User: My target is a DUF1877 domain-containing protein from Tsukamurella, and the site combines helices, strands and loops. The binder is a nanobody.

Target: MSVIACYYRLAPAEYAALYDAGFDPDAWDENADRLEAEGRSVDIDQAHEALEAVLRAQGTAVPVVYAGRPVEDTEIGYGPIMLIPPHEVEAAAAALEARPAEAVITRETVRAAAGIGPVDDWSSADGLDYLRSAHSCLRTLYGAAHRSRQLVVLIMQ

Starting binder: QVQLVESGGGLVQAGGSLRLSCAASGSISKLFTMGWYRQAPGKQRDFLAVIYPFGGTKYADSVKGRFTISRDNAKNTAYLQMNSLKVEDTAVYYCAAREFGTTVFDYWGQGTQVTVSS

A model of the two together, with the target as the first chain:
Amino acid sequence: MSVIACYYRLAPAEYAALYDAGFDPDAWDENADRLEAEGRSVDIDQAHEALEAVLRAQGTAVPVVYAGRPVEDTEIGYGPIMLIPPHEVEAAAAALEARPAEAVITRETVRAAAGIGPVDDWSSADGLDYLRSAHSCLRTLYGAAHRSRQLVVLIMQ
Amino acid sequence: QVQLVESGGGLVQAGGSLRLSCAASGSISKLFTMGWYRQAPGKQRDFLAVIYPFGGTKYADSVKGRFTISRDNAKNTAYLQMNSLKVEDTAVYYCAAREFGTTVFDYWGQGTQVTVSS
């Protein structure tokens, strides 16, 4: 079974409403559909393990890919919903802005992800493009969330 | 411009199999995600399966174990192998595609009819 990582940016009031409803699966599905239609979500596919490995090897001090804290009594896919509050969103946004994807993800740096994820060797042009695209998508999501004083929810599915 | 062309639909008896193809052409990156949907008369379009650039897949519960999505990246083509077909699978089947990172399918084919007879 393939696990993908999906990130949703929402206002604190939107999150509070979902939390107060107990993260009912139907309520979550409706909100996820709306957030997706509004361009407030990112799916980095299966890139999460390899991107995490590269960022850790590069000395990224703050959580970016596997970020946030678990929301108690939630289970959507492969674990609980992960909440990334606005101050952690700010830190992740800053970390992603500090260097462009092409500088973080190179033939050399992806050696840290050898054998991690869906491919053994990420140094091909397609492999580099995949991880760089994931980096850029997260940079855009966290940046927009920070500018709008939003939080981020991570769902592993 | 991205164009998706489905093929392989037709009439099949219940219990039978069909294989649908969806060829993508135009200005699409190699990192696109492809999926299959269907729409029966009078119903909303239903998700069936999705395949990611490096082969990860997800399926709707209603088709899990009977349908298999696959792709050939050299041909920019996705396939839907449909086994143990039921009359309830009768629908127009649509191929869809989206760029990496997005969560909404923006590119759709014209559809191919699958009719399962009892």

How does it sit?

Expert: CDR1 lies by target Asp126 to Tyr130, CDR2 reaches the target's N-terminus and Pro118 loop, and CDR3 meets its Asp43 strand and nearby helices. Numbering is sequential along each chain, not by antibody convention. Structures and outcomes are computed, not measured: each effect comes from comparing how predicted interfaces score. Each trial alters the best binder so far, called the reference.

User: What does p.Leu31Val + p.Thr57Tyr + p.Gly101Tyr do?

Expert: Leu31 rests on target Asp129 and Tyr130, Thr57 grazes Ser2, and Gly101 hydrogen-bonds with Asp43, backbone to backbone. The predicted loss is large. No reliable pose emerges, and no single substitution can be blamed.

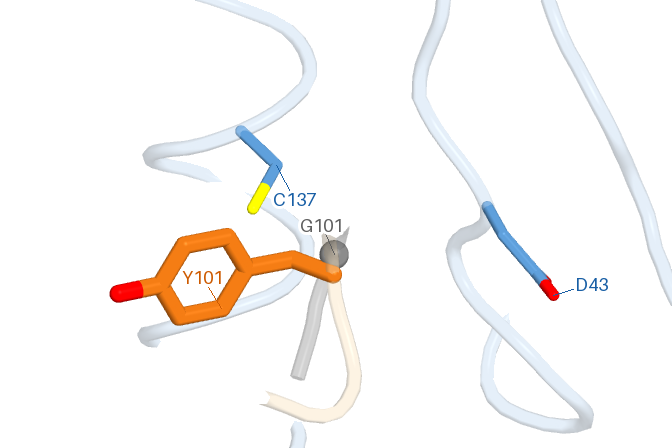
Binder p.Gly101Tyr is overlaid on the earlier pose, old residue gray, new orange, and target Asp43 and Cys137 blue. These views use one predicted model apiece and draw its polar contacts as dashes; some don't hold up in repeat predictions, and the text doesn't count them.

User: And p.Phe100Met?

Expert: Phe100 nestles among target Ile44, Asp45, Tyr130, Ser133, Ala134 and Cys137. The variant is far inferior by the score. Its placement is too uncertain to explain why.

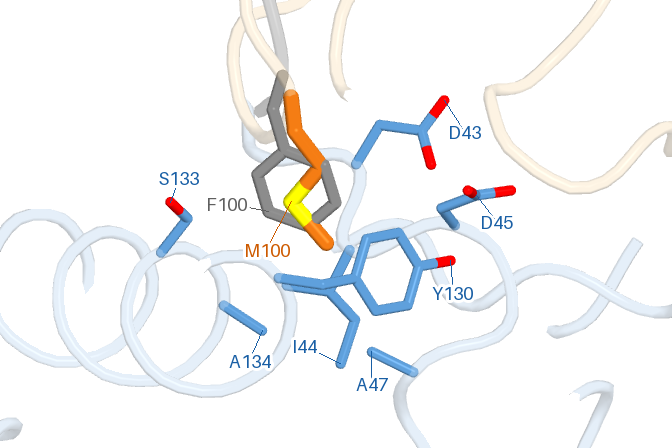
Binder p.Phe100Met with target Ile44, Tyr130 and Ala134.

User: What about p.Gly101Pro?

Expert: Gly101 pairs with the backbone of target Asp43. The predicted effect is strongly negative, with no dependable pose. Proline lacks an amide hydrogen and restricts the backbone, which could disrupt that pairing.

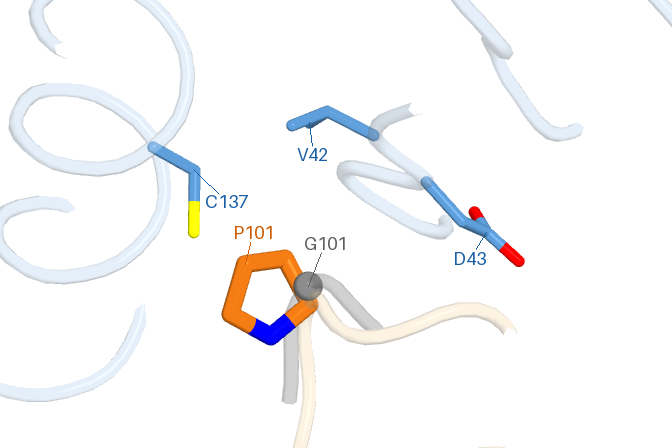
Binder p.Gly101Pro on the earlier pose, with target Val42 and Asp43.

User: How does p.Tyr52Trp fare?

Expert: Tyr52 lies against target Ile4 and Asp45. The substitution is predicted to be deleterious. Tryptophan keeps those contacts and hydrogen-bonds to Asp43, but binder Pro53, Gly56 and Lys58 lose interactions, suggesting that its bulk displaces CDR2.

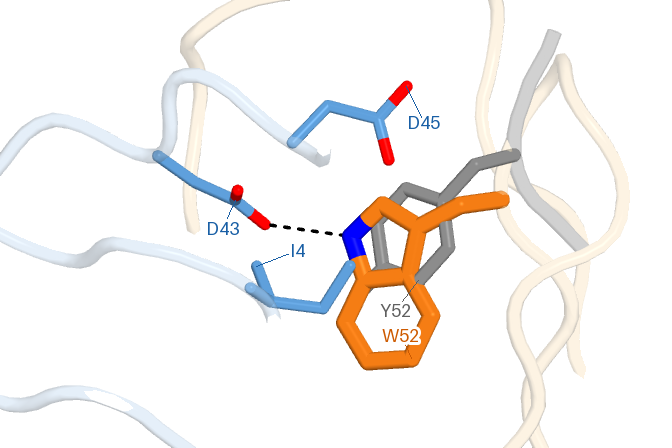
Binder p.Tyr52Trp with target Ile4, Asp43 and Asp45.

User: And p.Thr57Arg + p.Gly101Lys + p.Val104Pro?

Expert: Thr57 skims target Ser2, Gly101 bonds with Asp43, and Val104 touches Glu36. This trial gives a large predicted loss. No trustworthy pose results, and the individual effects cannot be separated.

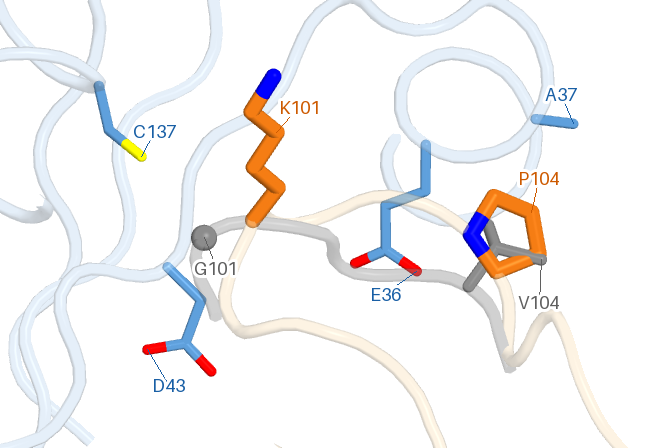
Binder p.Gly101Lys + p.Val104Pro on the earlier pose, with target Glu36 and Asp43.

User: What about p.Phe32Tyr + p.Phe54Tyr + p.Gly56Ile?

Expert: Phe32 has no consistent contact, Phe54 covers target Pro118, Val119, Trp122 and Tyr130, and Gly56's backbone bonds to Gln46. The combination is superior by the score and becomes the reference. Ile56 now lies against target Ser2, Val3 and Gln46, Tyr54 loses Trp122, and Tyr32 remains unengaged. Binder Tyr52 gains a hydrogen bond to target Asp43. The added packing may help, but no substitution is isolated.

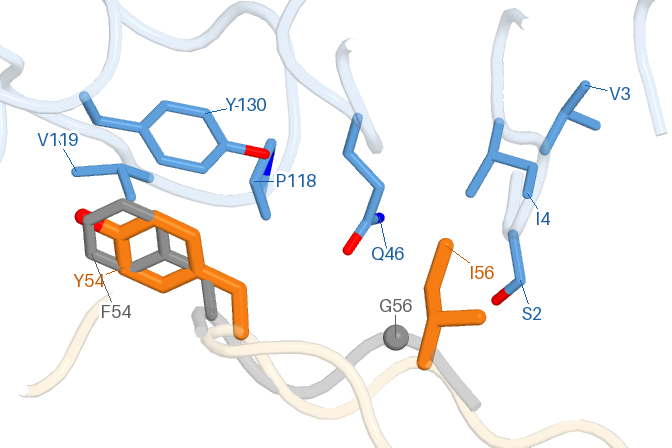
Binder p.Phe54Tyr + p.Gly56Ile with target Val3, Gln46, Pro118 and Tyr130.

User: What does p.Tyr52Lys do?

Expert: Tyr52 touches target Ile4 and Asp45 and bonds to Asp43. The predicted effect is negative. Lysine forms salt bridges with both aspartates, but binder Thr103 loses its packing along target Ser41 to Asp43. Charge pairing apparently cannot replace the ring's fit.

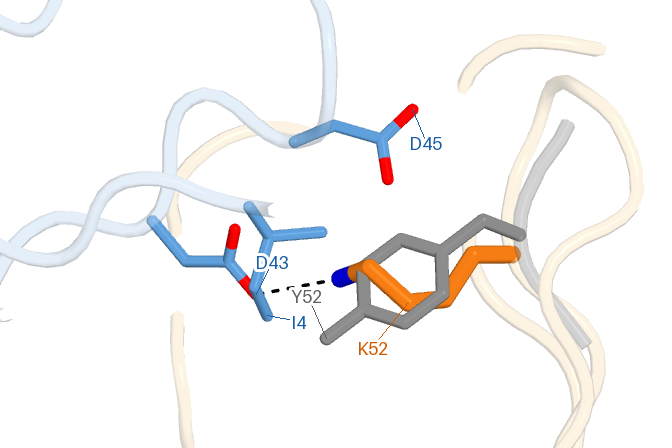
Binder p.Tyr52Lys with target Ile4, Asp43 and Asp45.

User: And p.Pro53Ile?

Expert: Pro53 only brushes target Asp45. This is a predicted gain, and it is carried forward. Isoleucine merely grazes Asp45 and Tyr130, but binder Tyr32 replaces Leu31 against target Tyr130, so the benefit may be indirect.

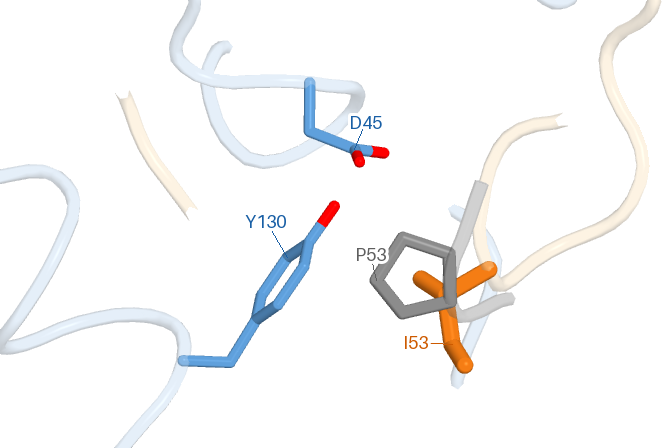
Binder p.Pro53Ile with target Asp45 and Tyr130.

User: How about p.Tyr52Val + p.Gly101Glu + p.Val104Arg?

Expert: Tyr52 contacts target Ile4, Asp43 and Asp45, Gly101 pairs with Asp43, and Val104 meets Glu36. The set is predicted to be strongly deleterious. It cannot be placed reliably, leaving the cause unresolved.

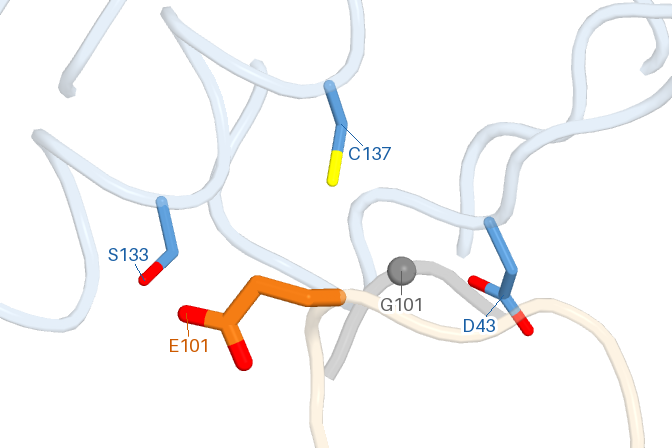
Binder p.Gly101Glu on the earlier pose, with target Asp43, Ser133 and Cys137.

User: And p.Tyr54Val + p.Gly101Phe + p.Thr102Tyr?

Expert: Tyr54 covers target Pro118, Val119 and Tyr130, while Gly101 bonds with Asp43 and Thr102 skims it. The variant is far inferior by the score. Its pose is uncertain, as with every replacement of Gly101 so far.

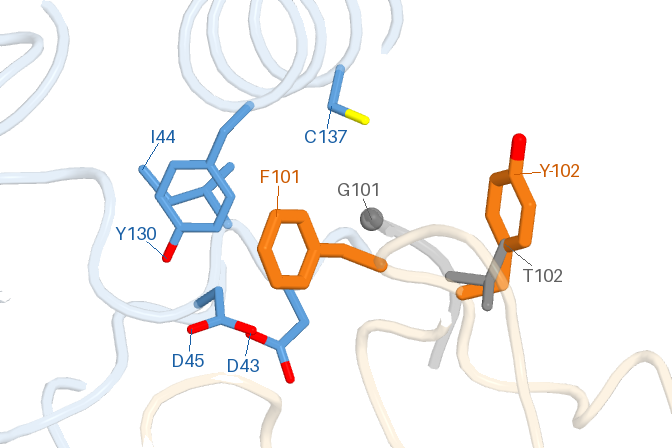
Binder p.Gly101Phe + p.Thr102Tyr on the earlier pose, with target Asp43 and Tyr130.

User: What does p.Phe100Met do in the current reference?

Expert: Phe100 still sits between the target's Ile44 strand and Tyr130 helix. Here the substitution is predicted to be beneficial, and it joins the reference. Methionine keeps the same partners except Asp45. Binder Lys30 gains contact with target Asp129, while binder Lys58, Thr103 and Val104 shed some packing. Perhaps a flexible side chain suits this pocket only once the intervening substitutions steady the pose.

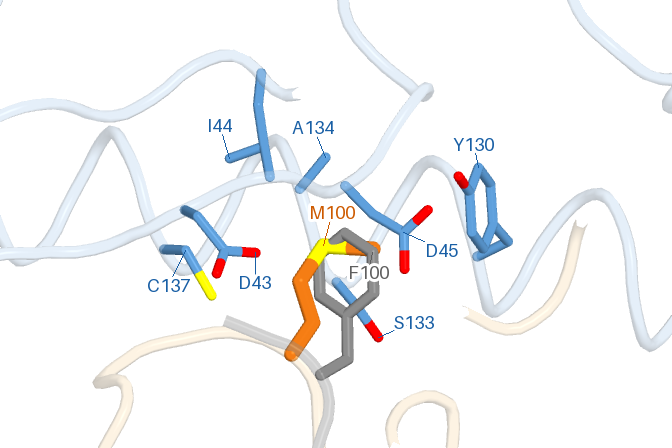
Binder p.Phe100Met with target Ile44, Tyr130 and Cys137.

User: What about p.Ile56Arg + p.Gly101Asp + p.Thr103Ile?

Expert: Ile56 touches target Ser2 to Ile4 and Gln46, Gly101 pairs with Asp43, and Thr103 now bonds to Glu36. A large predicted loss follows, with no credible pose to interpret.

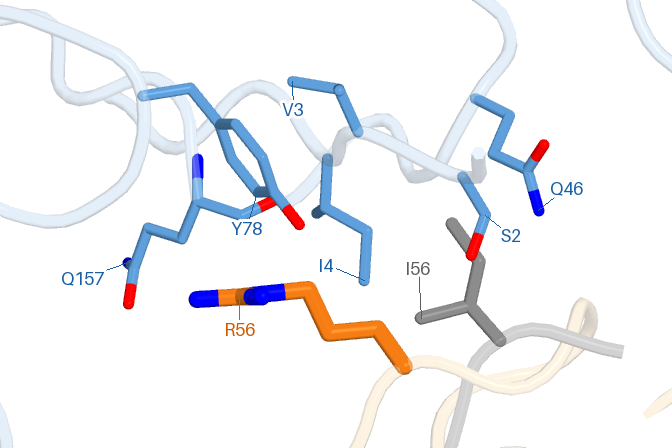
Binder p.Ile56Arg with target Ser2, Val3, Ile4 and Gln46.

User: And p.Tyr32Leu?

Expert: Tyr32 leans on target Tyr130 and hydrogen-bonds to its backbone. The predicted effect is negative. Leucine makes no lasting contact, probably because it lacks the reach and hydroxyl, and binder Tyr52 loses its bond to target Asp43.

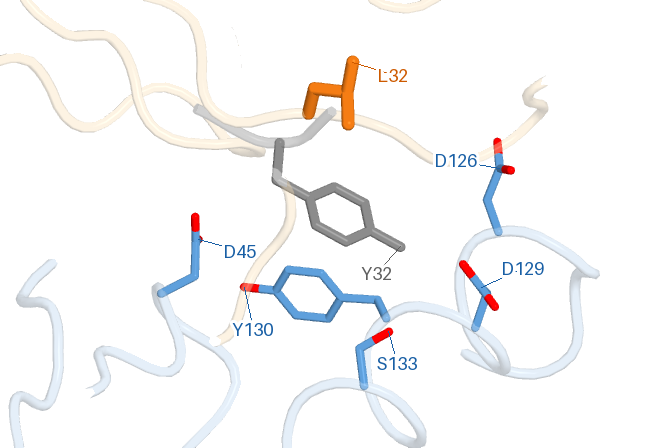
Binder p.Tyr32Leu with target Asp129 and Tyr130.

User: How does p.Thr103Val fare?

Expert: Thr103 touches and hydrogen-bonds to target Glu36. The substitution is predicted to be neutral, so the reference stays. Similarly shaped valine keeps the packing without the bond, suggesting that the hydroxyl is dispensable.

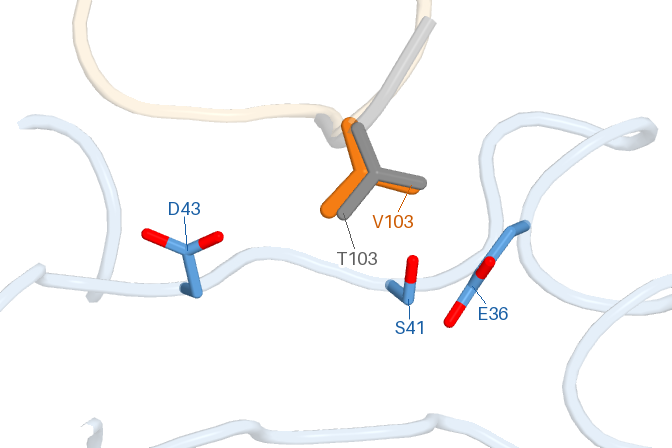
Binder p.Thr103Val with target Glu36, Ser41 and Asp43.

User: And p.Ile53Leu?

Expert: Ile53 lightly touches target Asp45 and Tyr130. The predicted loss is large. Leucine settles against Tyr130, but binder Lys30 loses target Asp129, and binder Tyr52 its bond to Asp43. Isoleucine's branching near the backbone may position neighbouring residues better.

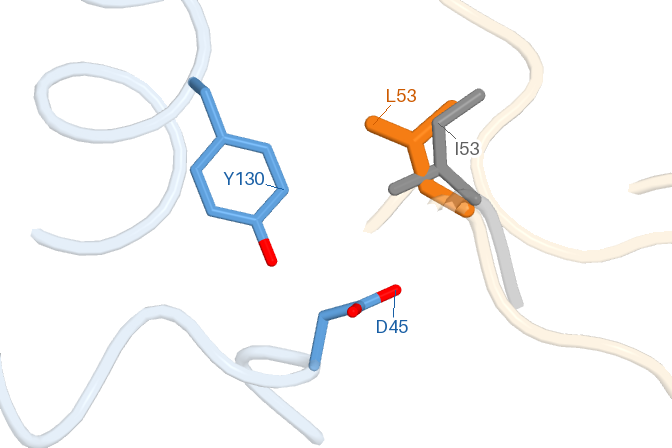
Binder p.Ile53Leu with target Asp45 and Tyr130.

User: What does p.Gly101Phe do alone?

Expert: Gly101 makes its backbone bond with target Asp43. The predicted effect is strongly negative. Phenylalanine keeps that bond and reaches the pocket used by binder Met100, while binder Lys30, Tyr32 and Ile56 lose contacts. A side chain here probably crowds the interface, despite adding contacts of its own.

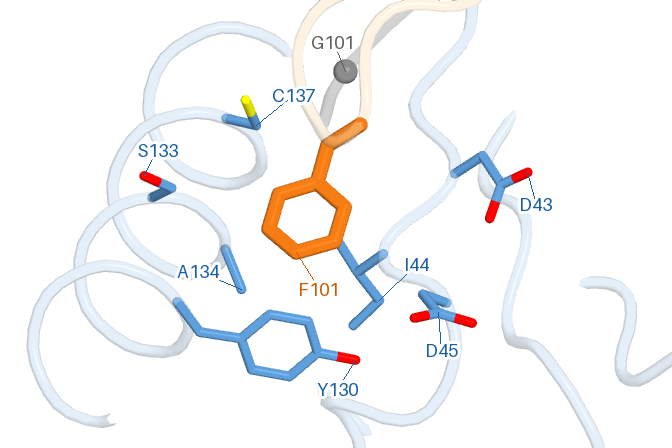
Binder p.Gly101Phe with target Asp43, Ile44, Tyr130 and Cys137.

User: How about p.Tyr52Arg + p.Ile53Pro + p.Ile56Asn?

Expert: Tyr52 engages target Ile4, Asp43 and Asp45, Ile53 grazes Asp45 and Tyr130, and Ile56 covers the N-terminus and Gln46. Together the substitutions are predicted to be strongly deleterious. No reliable pose is available to show why.

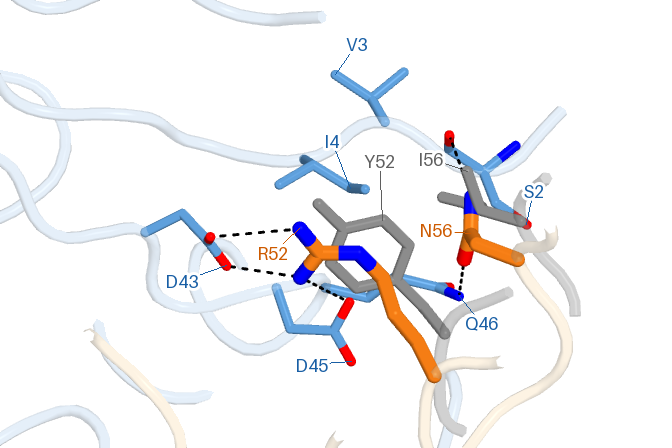
Binder p.Tyr52Arg + p.Ile56Asn with target Ile4, Asp43 and Gln46.

User: And p.Tyr32Asn + p.Tyr52Phe + p.Ile56Leu?

Expert: Tyr32 bonds to target Tyr130, Tyr52 bonds to Asp43, and Ile56 covers Ser2 to Ile4 and Gln46. The result is far inferior by the score. Asn32 hardly reaches the target, Phe52 loses Asp43, and Leu56 loses Ile4. The missing tyrosine hydrogen bonds may matter, though their share is unknown.

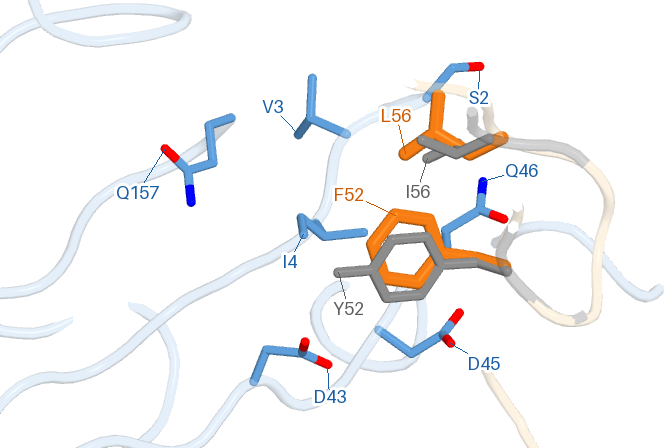
Binder p.Tyr52Phe + p.Ile56Leu with target Ile4, Asp43 and Gln46.

User: Which design is best overall?

Expert: The one carrying p.Phe32Tyr + p.Pro53Ile + p.Phe54Tyr + p.Gly56Ile + p.Phe100Met is far superior to the start by the score, and its interface is confidently predicted.

Final binder: QVQLVESGGGLVQAGGSLRLSCAASGSISKLYTMGWYRQAPGKQRDFLAVIYIYGITKYADSVKGRFTISRDNAKNTAYLQMNSLKVEDTAVYYCAAREMGTTVFDYWGQGTQVTVSS

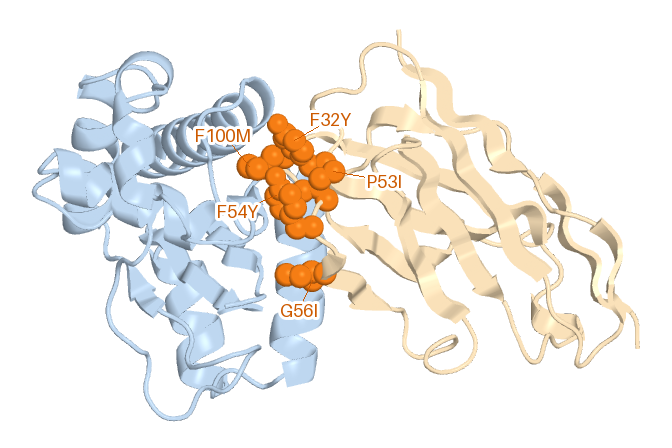
The final complex, target pale blue and binder pale orange, with side chains that differ from the start as orange spheres.

User: What does this target want from a binder?

Expert: The predictions favor a binder that surrounds target Asp43, with Gly101 pairing to its backbone, Arg98 forming a salt bridge and Tyr52 adding a hydrogen bond. They favor a hydrophobic residue at binder position 100, between strand and helix: phenylalanine in the starting design, methionine after the CDR1 and CDR2 changes. Binder Tyr32 supplies a ring and hydroxyl for target Tyr130, apparently supported by Ile53. Binder Tyr54 covers the target's Pro118 loop and Ile56 its N-terminus, though their separate contributions are untested. Binder position 103 accepts threonine or valine.

The predictions argue against replacing binder Gly101, against tryptophan or lysine at 52, and against leucine at 32 or 53. Above all, they discourage gaining a local contact at the expense of the surrounding fit.